The target is a Crp/Fnr family transcriptional regulator from Cyanobacteriota, possibly just one domain of it: MTVSSANVPAIAIEAIVQRIFAFRQITPLDRRLLKSAMLSANRLNEKDRCQINRVHQGIQDGLILVVE

The starting binder is a nanobody: QVQLQESGGGLVQPGGSLRLSCAASGFTSRNYIIGWFRQAPGKEREFVAASISSLGNTNYADSVKGRFTISTDNAKNTVYLQMNSLNSGDTAVYYCAATDNPFVSANLASNYNYWGQGTQVTVSS

This is the structural model for those sequences.
């Protein structure tokens, strides 16, 4: 199931991150959505950067399972 | 073509400092992990430190926390590893590695697609 990311707002990143932590997993869809948001250069504000950093740290700490 | 080149290795006395550099080129995205690994003779390659070049997020192995600092110069596509308070357990070949998947465990060598040739760090007794 693919979500169009052409106009994904900054608020959507927080919702994606919350779901990742709730399920303690990051899926291929989650990774595509976050990557798309990161590539939208001038739209990654400090709050969203912190949320993405939480995901990276959660993966490194073993709190989030990377699902393939 | 992604290319990684380490430099800055050498011989250093216990308690000394050394700064390693990893020059990266050929990436098509700014969202990648650059990590440092090391391998001592007769041992498996082990994780040292990593950063995500576009976000500045860093991660360290417990054995180097407080002594090593990773930093980046995004304008030069270069990652630095400042190594302080070196001891004999730090003697190894240090490798720079990279992956273009920013959402993987940085401490697993199997997640890295690109590797440099390595630079020798020797802490003499």
């Amino acid at each position: 199931m693919t979500v169009s990311s052409a106009n994904v707002p900054a608020i959507a990143i927080e919702a994606i991150v919350q779901r990742i932590f709730a399920f303690r997993q990051i899926t291929p869809l989650d990774r595509r959505l976050l990557k798309s948001a990161m590539l939208s250069a001038n739209r990654l504000n400090e709050k969203d950067r912190c949320q993405i950093n939480r995901v990276h740290q959660g993966i490194q700490d073993g709190l989030i399972l990377v699902v393939e | 073509q992604v290319q990684l080149q380490e430099s800055g290795g050498g011989l250093v006395q216990p308690g000394g400092s050394l700064r390693l550099s990893c020059a990266a080129s050929g990436f098509t995205s700014r969202n990648y992990i650059i990590g440092w690994f090391r391998q001592a003779p007769g041992k498996e390659r082990e994780f040292v430190a990593a950063s995500i070049s576009s976000l500045g997020n860093t991660n360290y192995a417990d054995s180097v926390k407080g002594r090593f600092t990773i930093s980046t110069d995004n304008a030069k596509n270069t990652v630095y590893l400042q190594m302080n308070s070196l001891n004999s357990g730090d003697t190894a070949v240090y490798y720079c590695a990279a992956t273009d998947n920013p959402f993987v465990s940085a401490n697993l060598a199997s997640n890295y697609n690109y590797w440099g040739q390595g630079t020798q760090v020797t802490v003499s007794s």

The site is mostly helical. It combines hydrophobic target residues (Ile26, Leu34, Met38, Ile52, Val55, Ile59) with basic ones (Arg31, Lys35, Arg49) and a polar stretch (Asn53, His56, Gln57, Gln60). Numbering runs sequentially along each chain, without an antibody scheme.

All structures and outcomes here come from computation, and none has been measured. Each mutant carries one replacement and is compared with the working design, the best so far.

## Mutant 1: V104Q

How would you describe the impact of V104Q on binding?

Prediction: Negligible, most likely. This CDR3 position hydrogen-bonds to target Gln60 through its backbone, which glutamine does just as valine does. Val104 stays.

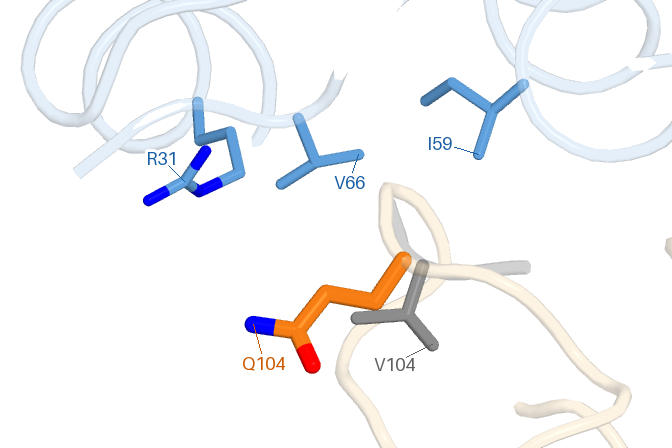
V104Q near target Arg31, Ile59 and Val66, with the old side chain gray, the new one orange and target residues blue. The close-ups each come from a single predicted structure, whose polar contacts are dashed; the description keeps to bonds found in a majority of the models.

## Mutant 2: F103E

Suppose we swap in F103E. Is that an upgrade?

Prediction: No, a downgrade. In CDR3, Phe103 nestles among target Ile26, Arg31, Leu34, Lys35, Met38, Ile52, Val55, His56 and Ile59. Glutamate yields no reliable pose, plausibly because a charge is costly to bury in this largely hydrophobic pocket.

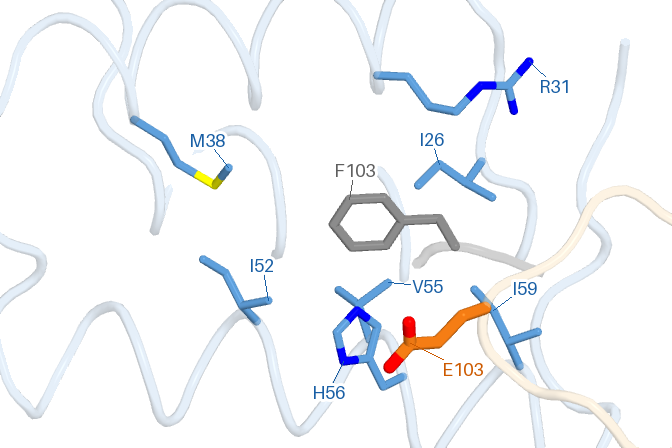
F103E with target Ile26, Met38, Val55 and Ile59.

## Mutant 3: L55K

Up, down or flat: binding after L55K?

Prediction: Down. Leu55 in CDR2 rests against target Met38 and Arg49, whereas the lysine mutant cannot be placed with confidence. A positive charge beside that arginine may be unwelcome.

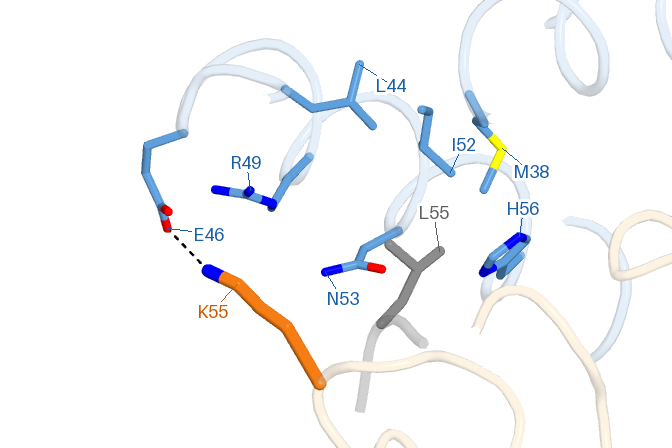
L55K with target Met38, Arg49 and Ile52.

## Mutant 4: F103L

Is the F103L version a better binder than the working design?

Prediction: No, a poorer one. Leucine keeps the hydrophobic character, yet no convincing pose emerges. The pocket seems to need the size or flat shape of the phenyl ring too.

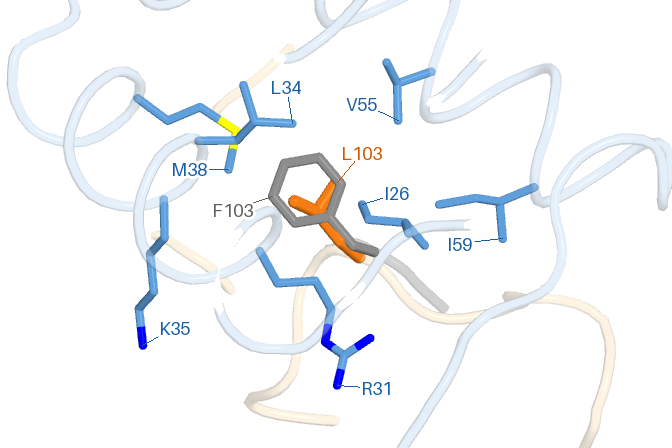
F103L with target Leu34, Met38, Val55 and Ile59.

## Mutant 5: N101D

Would N101D tighten or loosen the grip on the target?

Prediction: Tighten it. Asn101 in CDR3 only grazes target Arg31. Aspartate, similar in size but negatively charged, forms a salt bridge with it, which likely explains the gain. Binder Pro102 also picks up target Met38. Asp101 joins the working design.

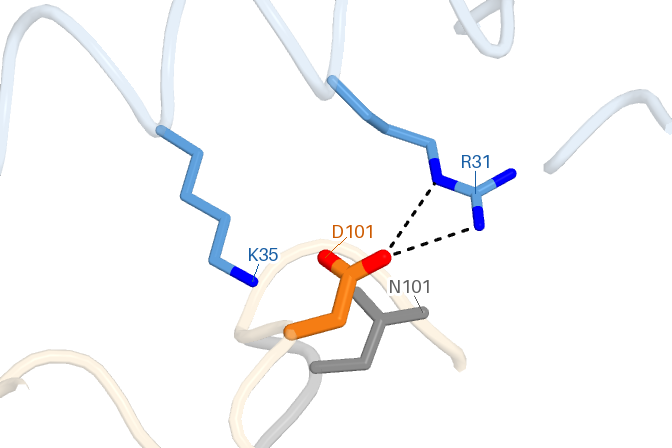
N101D with target Arg31 and Lys35.

## Mutant 6: N31F

What does N31F do to binding?

Prediction: Little, most likely. Asn31 in CDR1 touches target Met38 and hydrogen-bonds to its backbone. Phenylalanine gives up that bond but extends the packing to target Leu39 and Leu44. Binder Arg30 gains hydrogen bonds to the target backbone, while Pro102 loses Met38. The exchanges appear to cancel, and Asn31 stays.

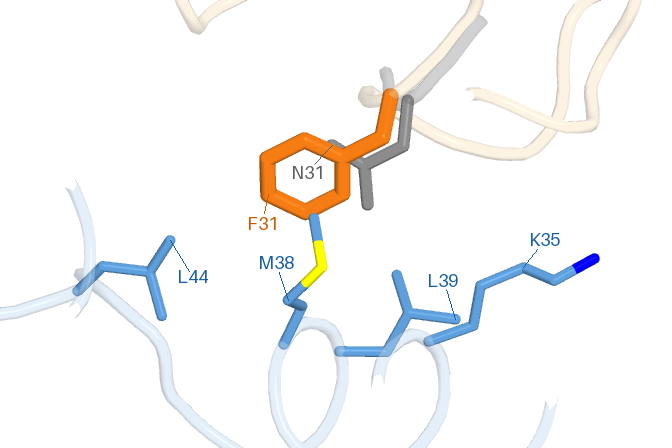
N31F with target Met38, Leu39 and Leu44.

## Mutant 7: S54T

Would swapping in S54T be an upgrade?

Prediction: No, more of a wash. Ser54 in CDR2 just brushes target Met38, and threonine makes no lasting contact, so little seems at stake. Serine stays.

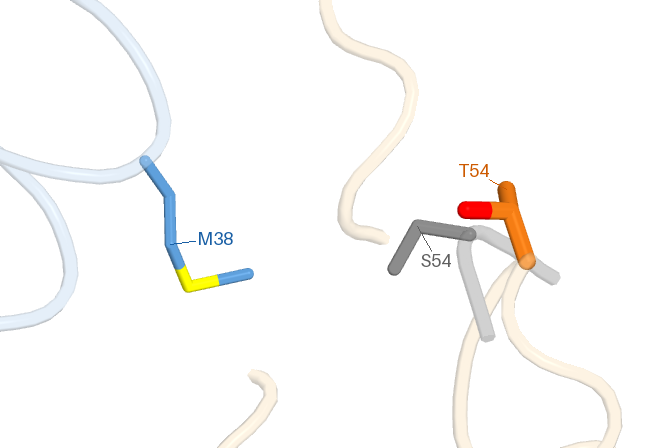
S54T with target Met38.

## Mutant 8: L55A

After L55A, does binding go up, go down or stay flat?

Prediction: Flat. Leu55, now lying against target Asn53, gives way to an alanine against target His56. Binder Ser54 gains a hydrogen bond to His56, perhaps offsetting the smaller side chain and Pro102's lost contact with target Met38. Leucine stays, though it looks dispensable at this stage.

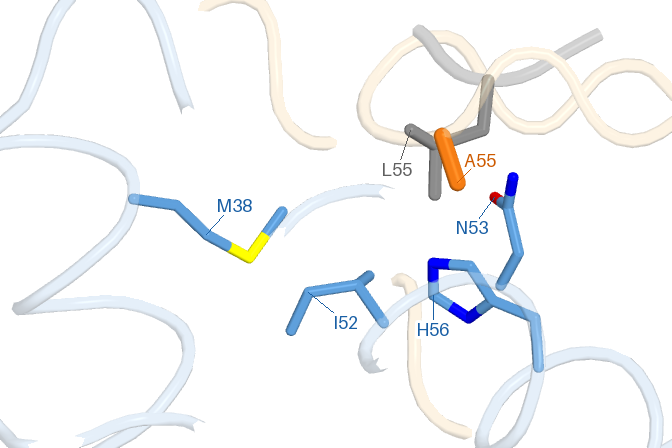
L55A with target Met38, Asn53 and His56.

## Mutant 9: S105P

Does S105P make a better binder than the working design?

Prediction: Yes, a better one. Ser105 in CDR3 hardly reaches target Ile59 and Gln60, while proline packs against Ile59. Its nonpolar ring suits that neighbor and may also stiffen the loop. Pro105 is carried forward.

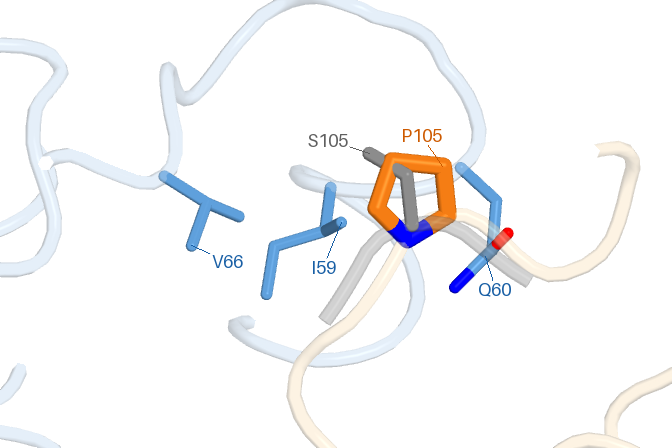
S105P with target Ile59, Gln60 and Val66.

## Mutant 10: I52Y

Does the grip tighten or loosen with I52Y?

Prediction: It loosens. Binder Ile52 in CDR2 contacts target His56 and Gln60, and tyrosine keeps only His56. Next door, Ser53 loses its hydrogen bond to target Asn53 and its packing on His56. Despite new contacts elsewhere, the bulky ring seems to unsettle the loop.

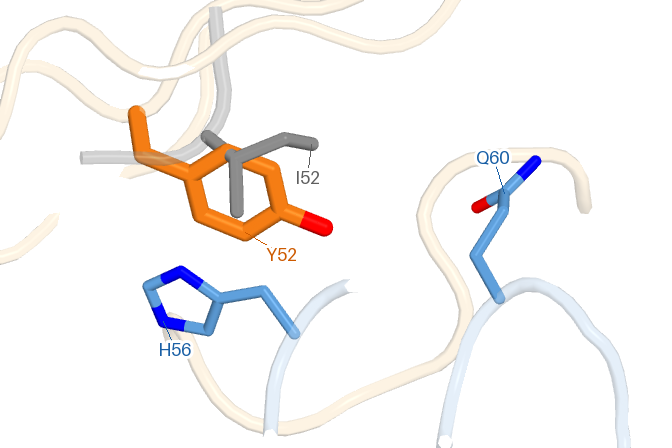
I52Y with target His56 and Gln60, the old binder overlaid on the new pose.

## Mutant 11: F103A

How would you describe the effect of F103A?

Prediction: Strongly negative, most likely. A methyl group replaces the ring, and no dependable pose remains. Presumably the hydrophobic pocket is left largely empty.

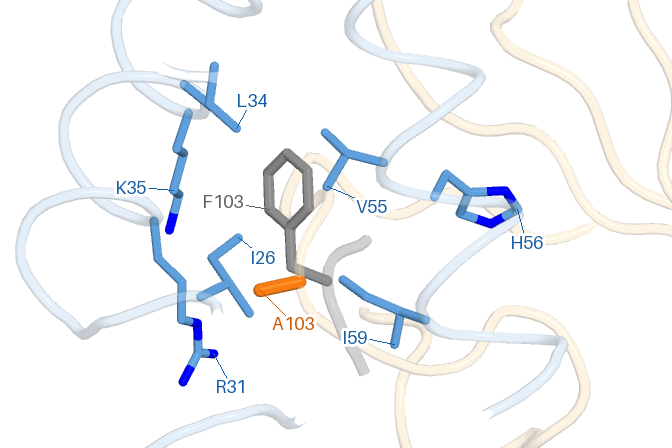
F103A with target Ile26, Leu34, Val55 and Ile59.

## Mutant 12: N57S

Suppose we try N57S. Is it an upgrade?

Prediction: Yes, an upgrade. Asn57 in CDR2 hydrogen-bonds to target Asn53 and Gln57. Serine keeps the Gln57 bond and settles against target His56. Binder Leu55 shifts from Asn53 onto target Met38 and Ile52, and binder Asn31 bonds to the backbone of target Lys35. The shorter side chain may let the loop seat better. Ser57 enters the working design.

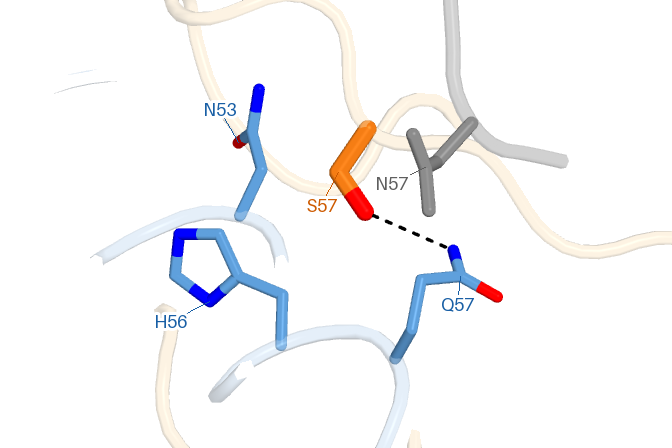
N57S with target Asn53, His56 and Gln57.

## Mutant 13: S53Q

Up, down or flat with S53Q?

Prediction: Down. Ser53 in CDR2 packs against target His56 and hydrogen-bonds to it, while glutamine finds no stable partner. Binder Asn31 and Leu55 also lose hydrogen bonds, though Ser57 gains one. Which change matters is unclear.

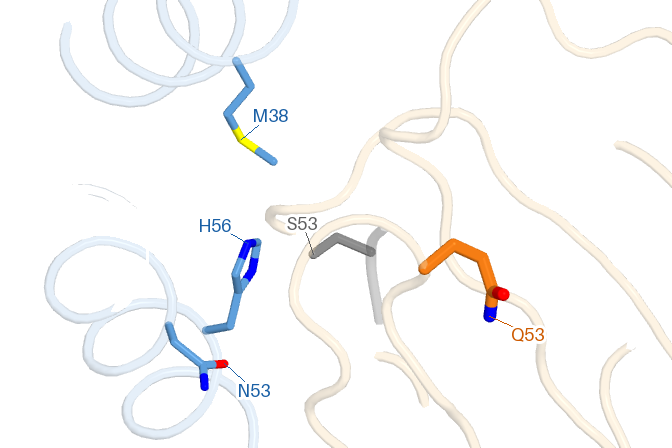
S53Q with target Met38, Asn53 and His56.

## Mutant 14: F103H

Is the F103H version better than the working design?

Prediction: No, far poorer. Histidine is aromatic, but gives no trustworthy pose. Its smaller, more polar ring probably suits the pocket's hydrophobic lining badly.

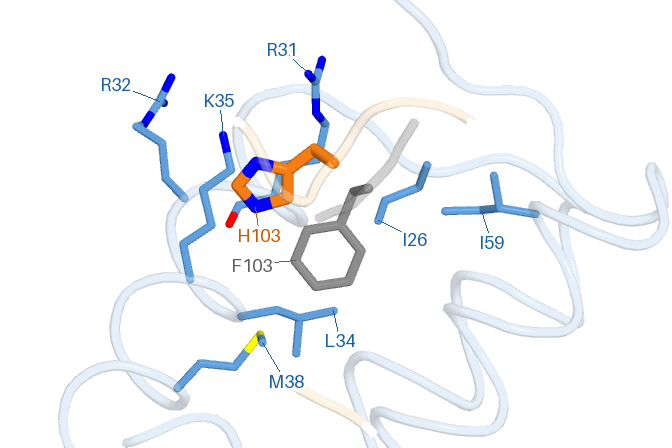
F103H with target Ile26, Leu34, Met38 and Ile59, the mutant overlaid on the earlier design's pose.

## Mutant 15: S53E

Would S53E tighten the hold or loosen it?

Prediction: Tighten it. Like glutamine, glutamate gives up serine's contacts with target His56 and makes no persistent ones of its own. Binder Ile33 now meets His56 as Phe103 leaves it, and Leu55 moves its backbone hydrogen bond from target Asn53 to Arg49. These contacts do not clearly explain the gain, though long-range attraction to the basic site might. Glu53 is carried forward.

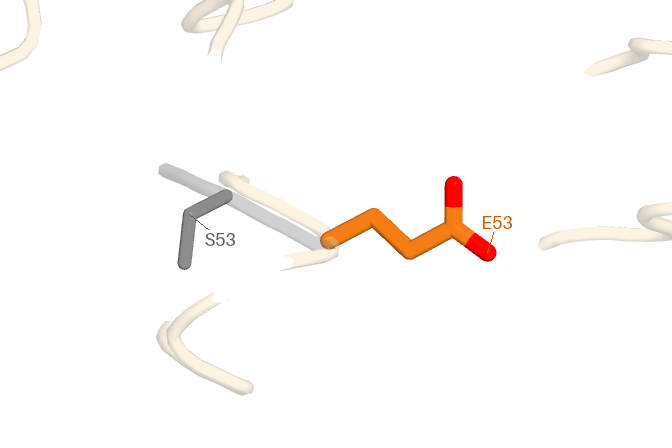
S53E, the old binder overlaid on the new pose, with no target residue near enough to draw.

## Mutant 16: N59Y

What is the impact of N59Y on binding?

Prediction: Very negative, most likely. Asn59 in CDR2 hydrogen-bonds to target Gln57 and leans on Gln60. Tyrosine touches both but makes no such bond, and binder Ser57 loses its own bond to Gln57. Packing seems a poor substitute for this polar network.

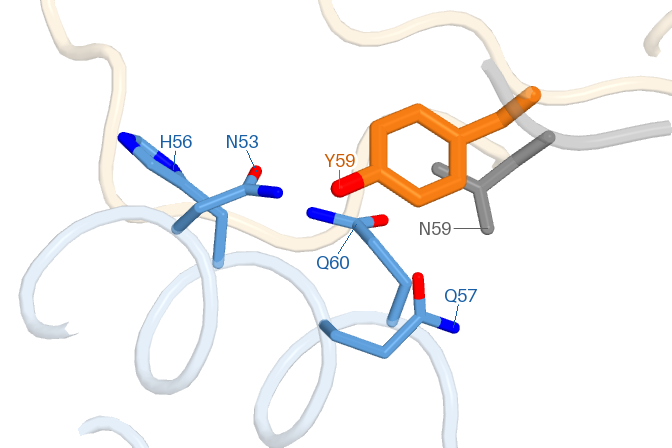
N59Y with target His56, Gln57 and Gln60.

## Mutant 17: L55S

If we swap in L55S, do we get an upgrade?

Prediction: No, a steep downgrade. By now Leu55 packs against target Met38, Ile52, Asn53 and His56, with its backbone bonded to Arg49. Serine trades all this for hydrogen bonds to Asn53 and His56. Since alanine was tolerated earlier, either polarity is the problem or the reseated loop has come to depend on leucine.

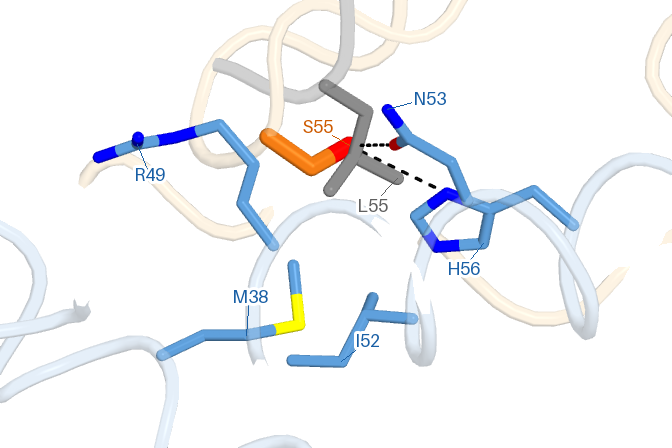
L55S with target Met38, Arg49, Ile52, Asn53 and His56.

## Mutant 18: N59I

Where does binding go after N59I: up, down or flat?

Prediction: Sharply down. Isoleucine still touches target Gln60, but its side chain cannot hydrogen-bond to Gln57. As with tyrosine, binder Ile33 also loses target His56. Both results suggest that asparagine's amide helps hold the interface in place.

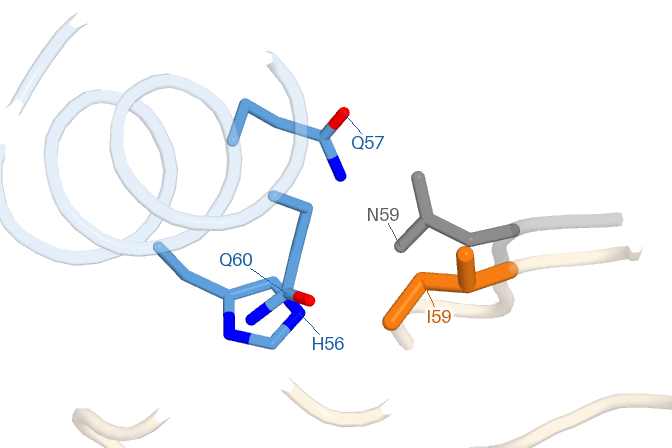
N59I with target His56, Gln57 and Gln60.

## Mutant 19: I52V

Does I52V give a better binder than the working design?

Prediction: No, they are on par. The shorter valine only skims target His56, where isoleucine packs against it, and binder Ser57 switches its hydrogen bond from target Gln57 to His56. Trimming here appears easier to absorb than added bulk. Isoleucine stays.

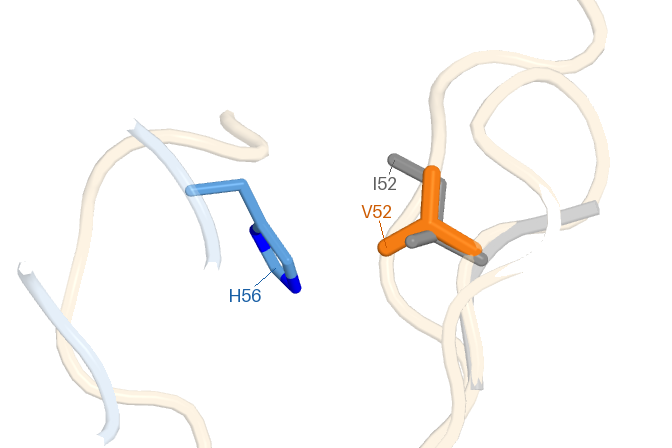
I52V with target His56.

## What this target wants

The best design overall is mutant 15, which combines N101D, S105P, N57S and S53E. It has a confidently modelled interface and is predicted to bind far better than the starting nanobody.

Its sequence is: QVQLQESGGGLVQPGGSLRLSCAASGFTSRNYIIGWFRQAPGKEREFVAASIESLGSTNYADSVKGRFTISTDNAKNTVYLQMNSLNSGDTAVYYCAATDDPFVPANLASNYNYWGQGTQVTVSS

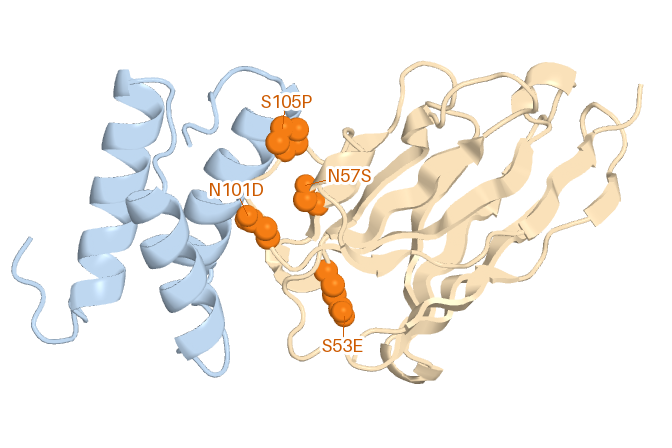
The final complex, with the target pale blue, the binder pale orange and side chains that differ from the start as orange spheres.

In CDR3, the predictions favor phenylalanine at 103 to fill the hydrophobic pocket, and every smaller or more polar replacement tried fares worse. Beside it they favor Asp101, which in the final model forms salt bridges with target Arg31 and Lys35, and Pro105 against target Ile59. Binder positions 102, 104 and 106 supply backbone hydrogen bonds to target His56 and Gln60.

In CDR2, they favor a small Ser57 and a polar Asn59 bonded to target Gln57, nonpolar leucine at 55, and a modest aliphatic side chain at 52. Glutamate is preferred at 53, for uncertain reasons. Positions 31, 54 and 104 tolerate the replacements tried without predicted gain. The models argue against tyrosine at 52, glutamine at 53, lysine or serine at 55, and trading the amide at 59 for hydrophobic bulk.